Interviewer: The target is a bacterial DUF952 domain-containing protein: MILHITTHKEWEKAQAEGAYMAPSLKKEGFIHCSTSEQAIDTANHIFKGQHGLAILCIDETRLTSKLIYEKPISVGQHKPSNDKLFPHIYGAINLAAVIKVVDFPANEEGFFVLPQEIIL

The starting binder is a nanobody, numbered sequentially along its chain: QVQLQESGGGLVQAGGSLRLSCKASGITSPFNVMTWYRQAPGKERELVALINILGYTHTVDSVKGRFTISRDNVQNTVYLEMNNLKPEDTAVYYCNALSAERVKYYWGQGTQVTVSS

Predicted starting complex, target first:
């Protein structure tokens, strides 16, 4: 299972359109995903202080688009914790591959912790 | 009106080379991901190679080092250079393209590649 952090609005749009197409798919040609071990570092670096977030829990065996585990593009000021490979989806996420959608609020300090629904 | 047209297939001897092209028409923006698939008789369609809008490529292990995907955004064309062809590469080759803006995948009609021993 891999995770994708998005907004409830983007997820609602995907349900209306019949597939999920993250903004990164348009700009970069793939969708950024994380393992459960990677997701919190990603959230606290990229999404800190944001509201209306959700996690898409994705069953890799149901994906119709190519999934590649690869090193991130090294950019600018933030270098992920990172001899580790990250899951990238080279195409849309078909809705059948999304097995759970979990609300992802920041805590009172504006940081994220992994939701209990994902840990179990 | 978006159409993909493959060309460059044909009959070639083992060890030979072919260059497939997939030209797109009716588009207003570059495709976000373009993929070559192939399907041999009696087999499932399989991914061969892909290229995304940033120029990142992936090629499956069975053809790595022999096949190279590239794209020309001015001509709206994706290419598959196939070298050191083997009888096992015999298939119909299909071009596939994703438009994230239109939320749609497009398919070509395919081009036959036949590799004789």
């Amino acid at each position: 299972m891999i995770l994708h952090i998005t907004t409830h609005k983007e997820w609602e749009k995907a349900q209306a359109e019949g597939a999920y197409m993250a903004p990164s798919l348009k700009k970069e040609g793939f969708i950024h995903c994380s393992t459960s071990e990677q997701a919190i570092d990603t959230a606290n670096h990229i999404f800190k202080g944001q509201h209306g977030l959700a996690i898409l829990c994705i069953d890799e065996t149901r994906l119709t688009s190519k999934l590649i585990y690869e090193k991130p593009i090294s950019v600018g000021q933030h270098k992920p914790s990172n001899d580790k490979l990250f899951p990238h989806i080279y195409g849309a996420i078909n809705l059948a591959a999304v097995i759970k959608v979990v609300d992802f609020p920041a805590n009172e300090e504006g940081f994220f912790v992994l939701p209990q629904e994902i840990i179990l | 009106q978006v159409q993909l047209q493959e060309s460059g297939g044909g009959l070639v001897q083992a060890g030979g080379s072919l260059r497939l092209s997939c030209k797109a028409s009716g588009i207003t923006s570059p495709f976000n991901v373009m993929t070559w698939y192939r399907q041999a008789p009696g087999k499932e369609r399989e991914l061969v190679a892909l290229i995304n809008i940033l120029g990142y490529t992936h090629t499956v292990d069975s053809v790595k080092g022999r096949f190279t995907i590239s794209r020309d955004n001015v001509q709206n064309t994706v290419y598959l250079e196939m070298n050191n062809l083997k009888p096992e590469d015999t298939a119909v080759y299909y071009c596939n393209a994703l438009s994230a803006e239109r939320v749609k995948y497009y398919w070509g009609q395919g081009t036959q590649v036949t590799v004789s021993s």

Every structure and binding outcome here is computed, with no experimental measurement behind it.

Quick sanity check on the binder's alanine 100 to isoleucine plus valine 103 to phenylalanine: predicted gain, loss, or wash?

Designer: A large loss. In CDR3, Ala100 rests against the target's Leu25 and Lys26, and Val103 against its Glu17 and Met21. The variant has no reliable docking position. Extra bulk may crowd this patch, though either swap could be responsible. The starting design remains the parent sequence.

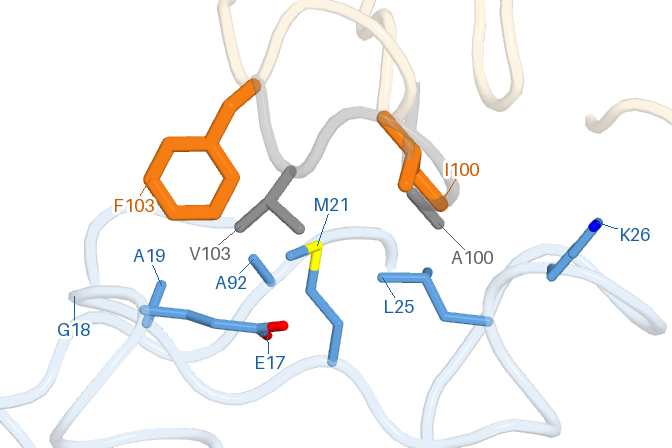
Alanine 100 to isoleucine and valine 103 to phenylalanine near target Glu17, Met21, Leu25 and Lys26, with old side chains gray, new ones orange and target residues blue. Dashes in these pictures mark polar contacts in a single prediction; the discussion ignores those that don't recur across predictions.

Interviewer: Histidine 58 to aspartate with alanine 100 to glycine: good idea or bad idea for predicted binding?

Designer: Bad idea; it drops sharply, and the model cannot settle on a complex. His58, in CDR2, lies against the target's Lys66 and Ile68. Aspartate might complement the lysine's charge but offers little to isoleucine, while glycine removes the methyl group facing the target's Leu25.

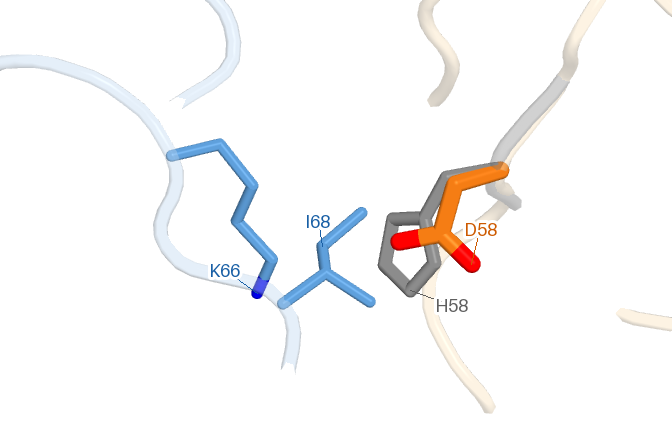
Histidine 58 to aspartate, overlaid on the earlier pose beside target Lys66 and Ile68.

Interviewer: Does histidine 58 to alanine alone render the modelled binder less effective?

Designer: Yes, far less. Again no dependable pose emerges. With just one swap, this suggests that the target's Lys66 and Ile68 need more to lean on than a methyl group.

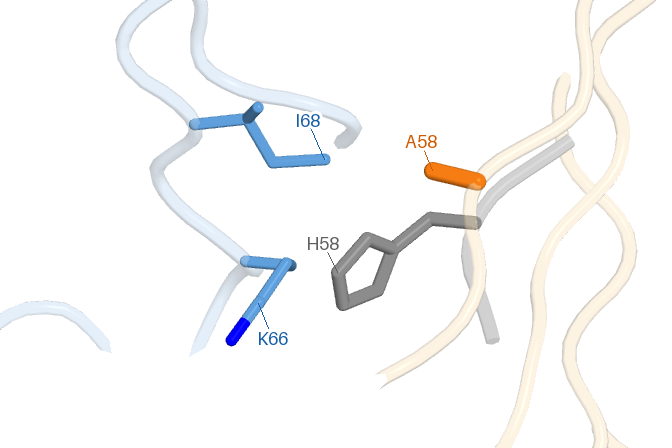
Histidine 58 to alanine beside target Lys66 and Ile68.

Interviewer: Tell me what isoleucine 53 to leucine with leucine 54 to aspartate does to computed affinity.

Designer: Lowers it greatly, leaving the binder's placement uncertain. Both original CDR2 residues touch the target's Glu28. Aspartate could repel that acid, but the reshaping at 53 may matter too.

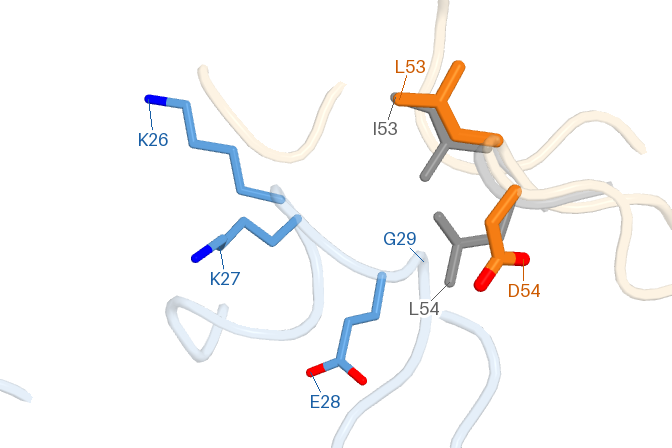
Isoleucine 53 to leucine and leucine 54 to aspartate, overlaid on the earlier pose near target Glu28.

Interviewer: Estimate whether leucine 50 to methionine improves, impairs, or maintains binding.

Designer: Likely impairs. Both side chains at this CDR2 position meet the target's Lys66 and Tyr90, so the contacts don't explain it. Branched leucine may simply fit better than flexible methionine.

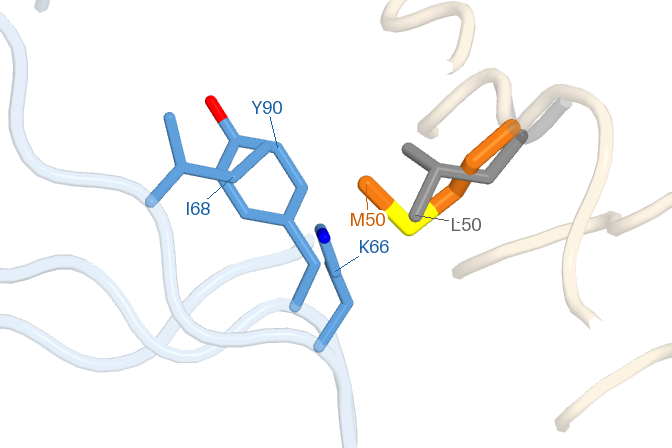
Leucine 50 to methionine near target Lys66 and Tyr90.

Interviewer: Is histidine 58 to tryptophan with serine 99 to methionine expected to increase affinity?

Designer: No; a decrease is expected. Trp58 still covers the target's Lys66 and Ile68, and position 99 in CDR3 has no lasting partner before or after. The double ring could be oversized, or methionine could disturb its loop.

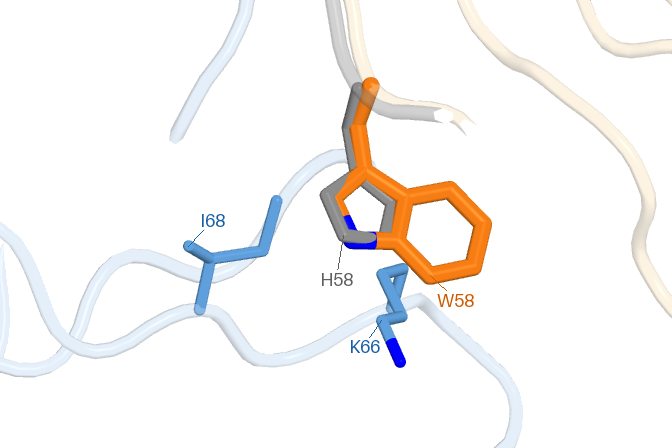
Histidine 58 to tryptophan beside target Lys66 and Ile68.

Interviewer: Quick check on tyrosine 56 to arginine: gain, loss, or wash in the model?

Designer: Gain. Tyr56, in CDR2, touches only the target's Ile73. Arginine keeps that contact, reaches Phe30 and Glu70, and forms a salt bridge with the glutamate. Its long chain and positive tip seem to suit this mix of greasy and acidic neighbours, even though the binder's Leu98 loses touch with target Met21. This becomes the parent sequence.

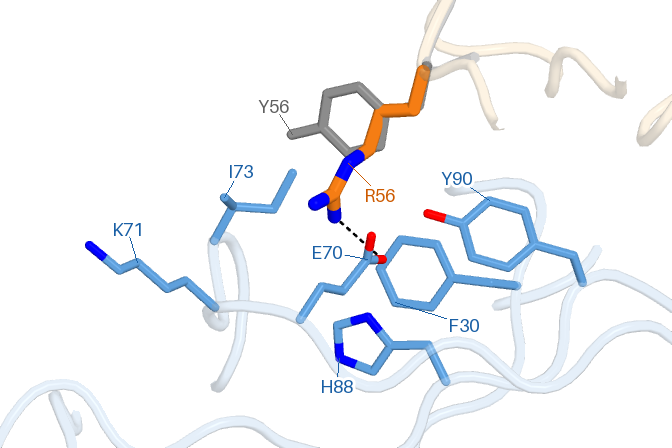
Tyrosine 56 to arginine among target Phe30, Glu70 and Ile73.

Interviewer: Asparagine 32 to serine with leucine 54 to isoleucine: good idea or bad?

Designer: Good idea; predicted affinity rises. In CDR1, Asn32 hydrogen-bonds to the target backbone at Leu25 and Lys26, while serine keeps only the Leu25 bond. Ile54 holds the target's Glu28 and adds Ile73. The binder's Arg56 also gains target Tyr90, while framework Leu47 loses target Lys66. Better hydrophobic packing may help, but the credit can't be divided. Both swaps enter the parent sequence.

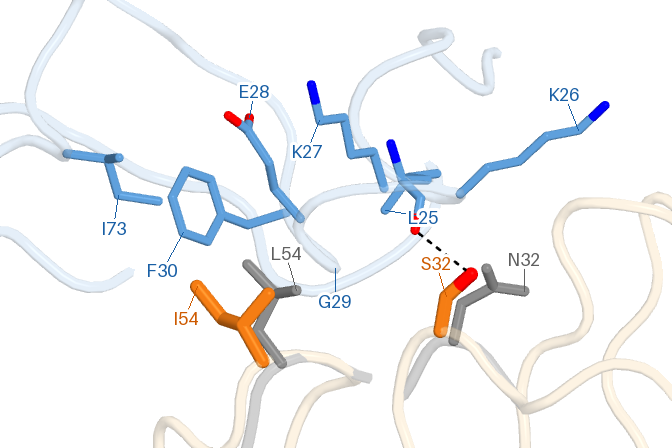
Asparagine 32 to serine and leucine 54 to isoleucine near target Leu25, Lys26, Glu28 and Ile73.

Interviewer: Does serine 32 to glutamine with valine 33 to glutamate make the binder less effective?

Designer: Yes, much less, by prediction. Gln32 trades the hydrogen bond to target Leu25 for contact with Lys26. Its neighbour Glu33 stays against the target's Tyr90, as valine does, and adds a bond to the Gly91 backbone. That may not repay the lost bond or the cost of partly burying a charge.

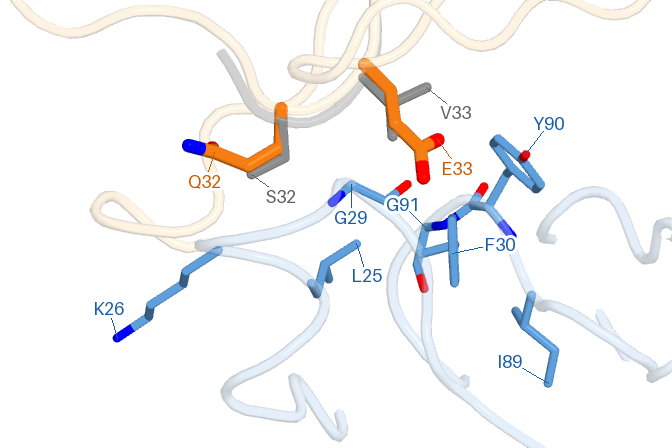
Serine 32 to glutamine and valine 33 to glutamate near target Leu25, Lys26, Tyr90 and Gly91.

Interviewer: Tell me what arginine 56 to phenylalanine does to predicted affinity.

Designer: Lowers it steeply. In this parent sequence, Arg56 touches the target's Glu70, Ile73 and Tyr90, with a salt bridge to Glu70 and a hydrogen bond to the Lys71 backbone. Phenylalanine meets only Phe30 and Ile73. Hydrophobic contact apparently cannot replace those polar links.

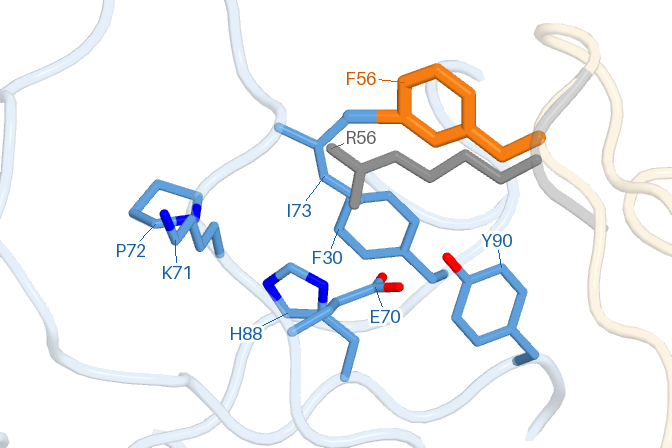
Arginine 56 to phenylalanine near target Phe30, Glu70, Lys71 and Ile73.

Interviewer: Estimate the effect on binding of leucine 50 to glutamine with histidine 58 to glutamine.

Designer: Likely a severe impairment. Gln50 keeps the target's Lys66 but loses Tyr90. Gln58 keeps the target's Ile68 but loses Lys66, including a hydrogen bond that histidine makes here. Flexible amides seem poor substitutes on this largely nonpolar surface.

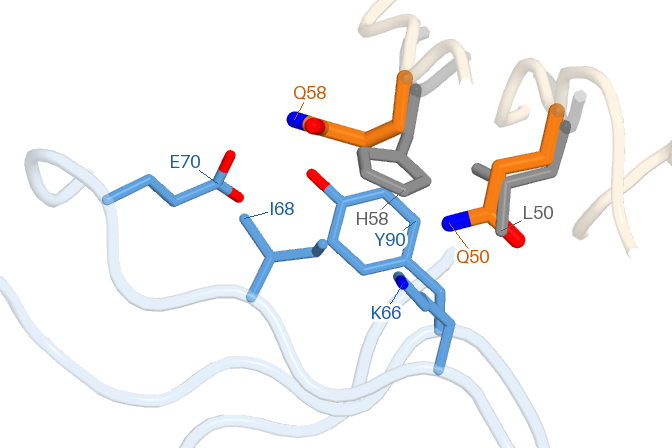
Leucine 50 and histidine 58, each to glutamine, near target Lys66, Ile68 and Tyr90.

Interviewer: Is serine 32 to phenylalanine with isoleucine 53 to aspartate expected to increase affinity?

Designer: No; a large decrease is expected, with no trustworthy binding arrangement. Phenylalanine lacks the hydroxyl serine offers the target's Leu25 backbone, and aspartate puts a negative charge where isoleucine meets the target's Glu28. Either could be costly.

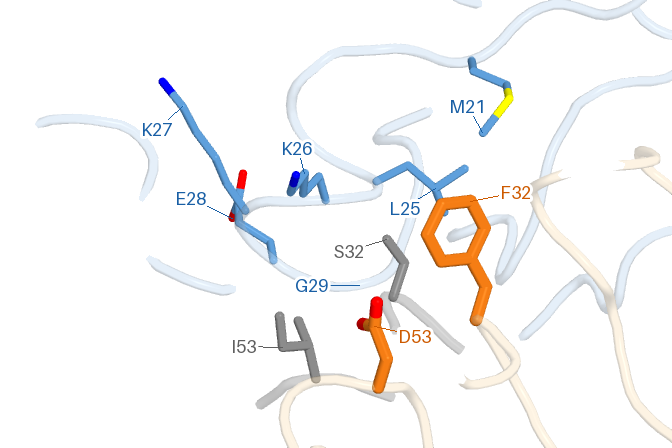
Serine 32 to phenylalanine and isoleucine 53 to aspartate near target Leu25 and Glu28.

Interviewer: Serine 32 to asparagine plus tyrosine 105 to arginine: predicted gain, loss, or wash?

Designer: Loss. Asn32 again bonds to the target backbone at both Leu25 and Lys26, and the binder's Leu47 regains target Lys66. But Tyr105, in CDR3, hydrogen-bonds to the target's Ser65 and Ala92 backbone, and arginine holds on to nothing. That is a plausible cause, though asparagine may contribute.

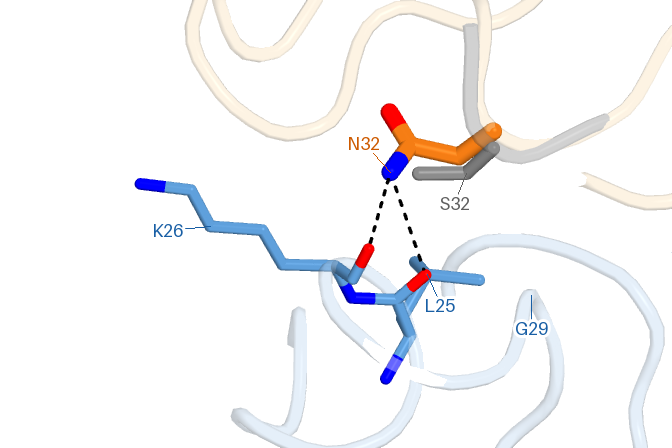
Serine 32 to asparagine beside target Leu25 and Lys26.

Interviewer: Leucine 50 to alanine: good idea or bad for binding?

Designer: Bad; computed binding falls a long way. Alanine makes no stable contact with the target's Lys66 or Tyr90, and the binder's Arg56 loses Tyr90 too. Leucine appears to fill a space and support the packing around it.

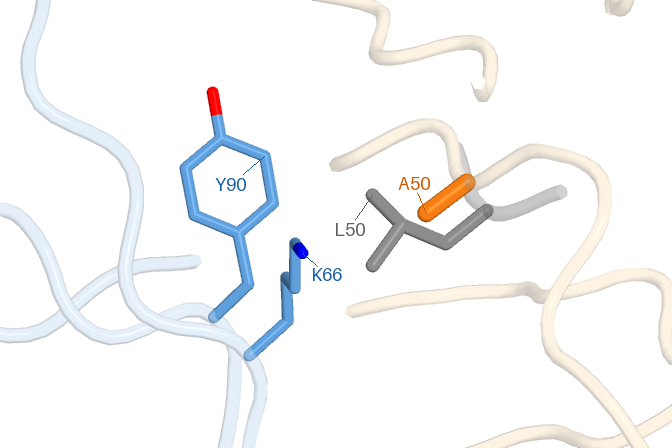
Leucine 50 to alanine beside target Lys66 and Tyr90.

Interviewer: Does serine 32 to glycine with isoleucine 54 to valine leave the binder less effective?

Designer: Yes, far less in the model. Gly32 loses the bond to target Leu25, and Val54 only grazes the target's Lys27, Glu28 and Ile73. The binder's Leu98 and Ala100 slip off Leu25, and its Arg56 off Tyr90. Trimming both side chains seems to loosen the interface, despite new CDR3 contacts with target Ala19 and Ala92.

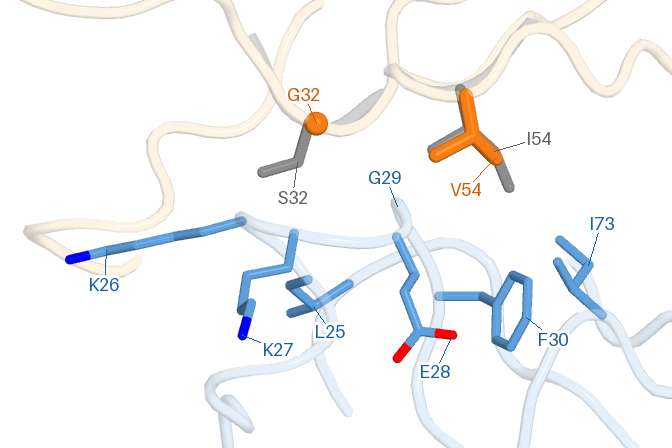
Serine 32 to glycine and isoleucine 54 to valine near target Leu25, Glu28 and Ile73.

Interviewer: Tell me what serine 32 to valine with glutamate 101 to valine does to expected affinity.

Designer: Lowers it greatly. Val32 touches the target's Leu25 and Lys26 but gives up serine's hydrogen bond. Position 101, in CDR3, has no persistent contact either way. Further off, the binder's Ile53 loses target Glu28, and its Arg56 gains Phe30 but loses the Lys71 bond and its packing against Glu70. The disturbance seems to spread into CDR2.

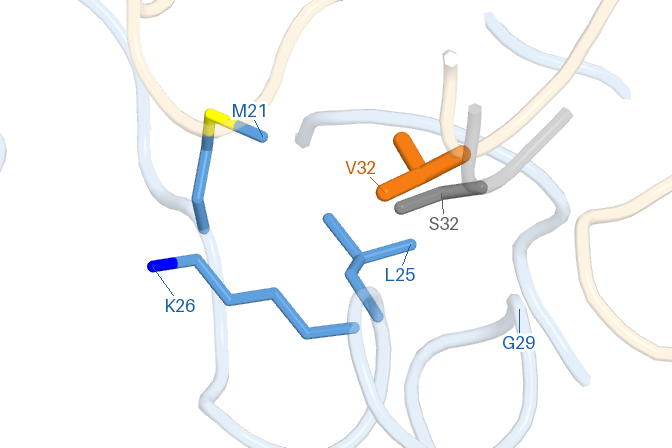
Serine 32 to valine beside target Leu25 and Lys26.

Interviewer: Estimate whether histidine 58 to phenylalanine with valine 103 to proline improves, impairs, or maintains binding.

Designer: Likely improves. Phe58 gives up the hydrogen bond to target Lys66 but still covers Lys66 and Ile68. Pro103 touches the target's Glu17, Ala19 and Met21, where valine in this parent reaches only Met21. The binder's Asn52 adds a bond to the target's Gly29 backbone and its Ile53 reaches Lys26, though Arg56 and Ala100 shed some packing. A greasier ring or a stiffer CDR3 could explain the gain. Both swaps join the parent sequence.

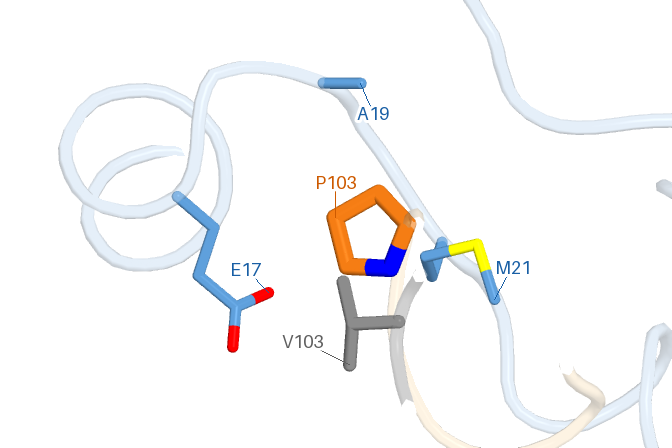
Valine 103 to proline beside target Glu17, Ala19 and Met21.

Interviewer: Is serine 32 to asparagine with arginine 102 to glutamate expected to increase affinity?

Designer: No; a decrease is expected. Asn32 adds the backbone bond to target Lys26, while Glu102 loses arginine's faint touch on target Met21. Nearby contacts reshuffle, with the binder's Val33 leaving target Tyr90 and its Asn52 losing the Gly29 bond. Both returns to asparagine fare worse, hinting that serine fits better, but each comes with another swap.

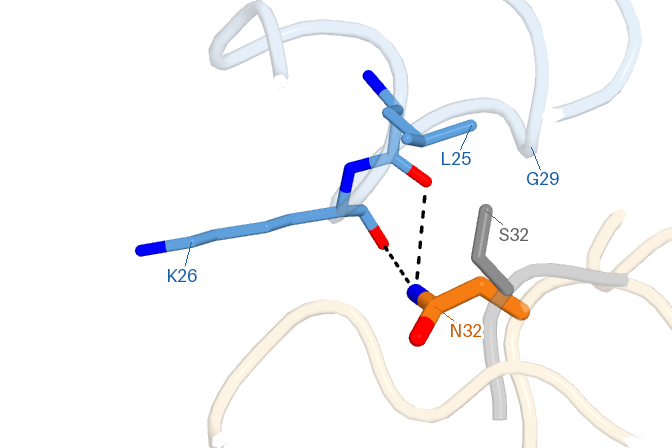
Serine 32 to asparagine near target Leu25, Lys26 and Gly29.

Interviewer: Arginine 56 to glutamate plus glutamate 101 to asparagine: predicted gain, loss, or wash?

Designer: A large loss, with no well-defined complex. In this parent sequence, Arg56 forms a salt bridge with target Glu70, and Glu101 forms one with target Lys26. The swaps remove both charge pairings, and Glu56 probably repels Glu70.

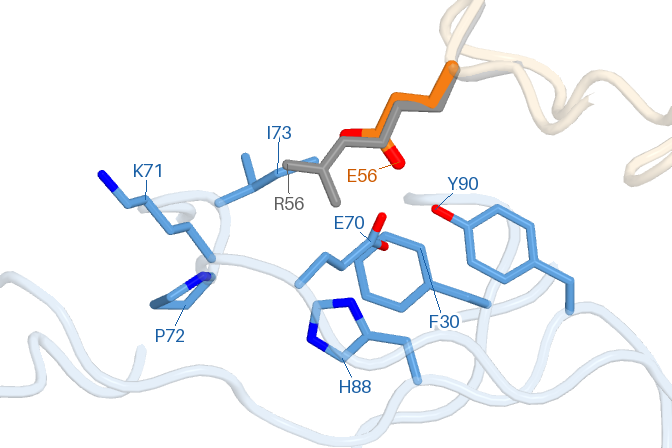
Arginine 56 to glutamate, overlaid on the earlier pose near target Glu70 and Ile73.

Interviewer: Which design comes out best overall?

Designer: The one carrying Ser32, Ile54, Arg56, Phe58 and Pro103. It has a confidently modelled interface and is predicted to bind far better than the start: QVQLQESGGGLVQAGGSLRLSCKASGITSPFSVMTWYRQAPGKERELVALINIIGRTFTVDSVKGRFTISRDNVQNTVYLEMNNLKPEDTAVYYCNALSAERPKYYWGQGTQVTVSS

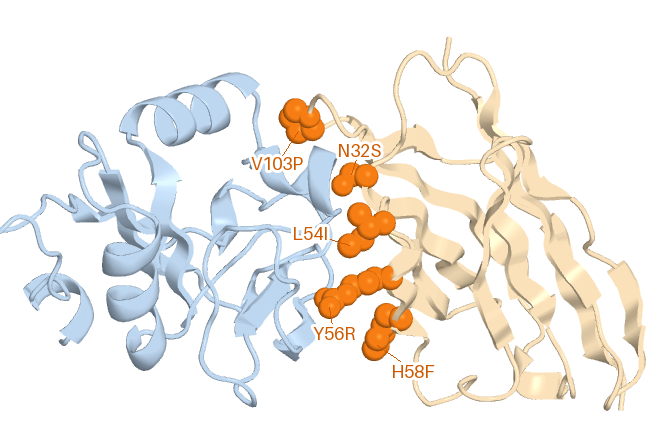
The whole final complex, with the target pale blue, the binder pale orange and side chains that differ from the start as orange spheres.

Interviewer: So what does this target want from a binder?

Designer: The predictions favor a well-filled CDR2 surface with one positive charge. The clearest evidence, from single swaps, supports arginine at 56 for the target's Glu70, leucine at 50 for its Lys66 and Tyr90, and something larger than alanine at 58, where a single ring does well against Lys66 and Ile68.

Paired swaps and contacts suggest the rest. In the binder, they favor small, polar Ser32 for the target's Leu25 backbone, nonpolar Val33 against its Tyr90, and Asn52 bonding to its Glu28 and Gly29 backbone, with isoleucines at 53 and 54 alongside. In CDR3 they favor compact Ala100 and acidic Glu101 by the target's Lys26, Pro103 by its Met21, and Tyr105 bonding to its Ser65 and Ala92.

They argue against acids at binder positions 53, 54 and 56, shrinking 50 or 58, adding bulk at 100 and 103 together, and giving up the hydrogen bond at 32.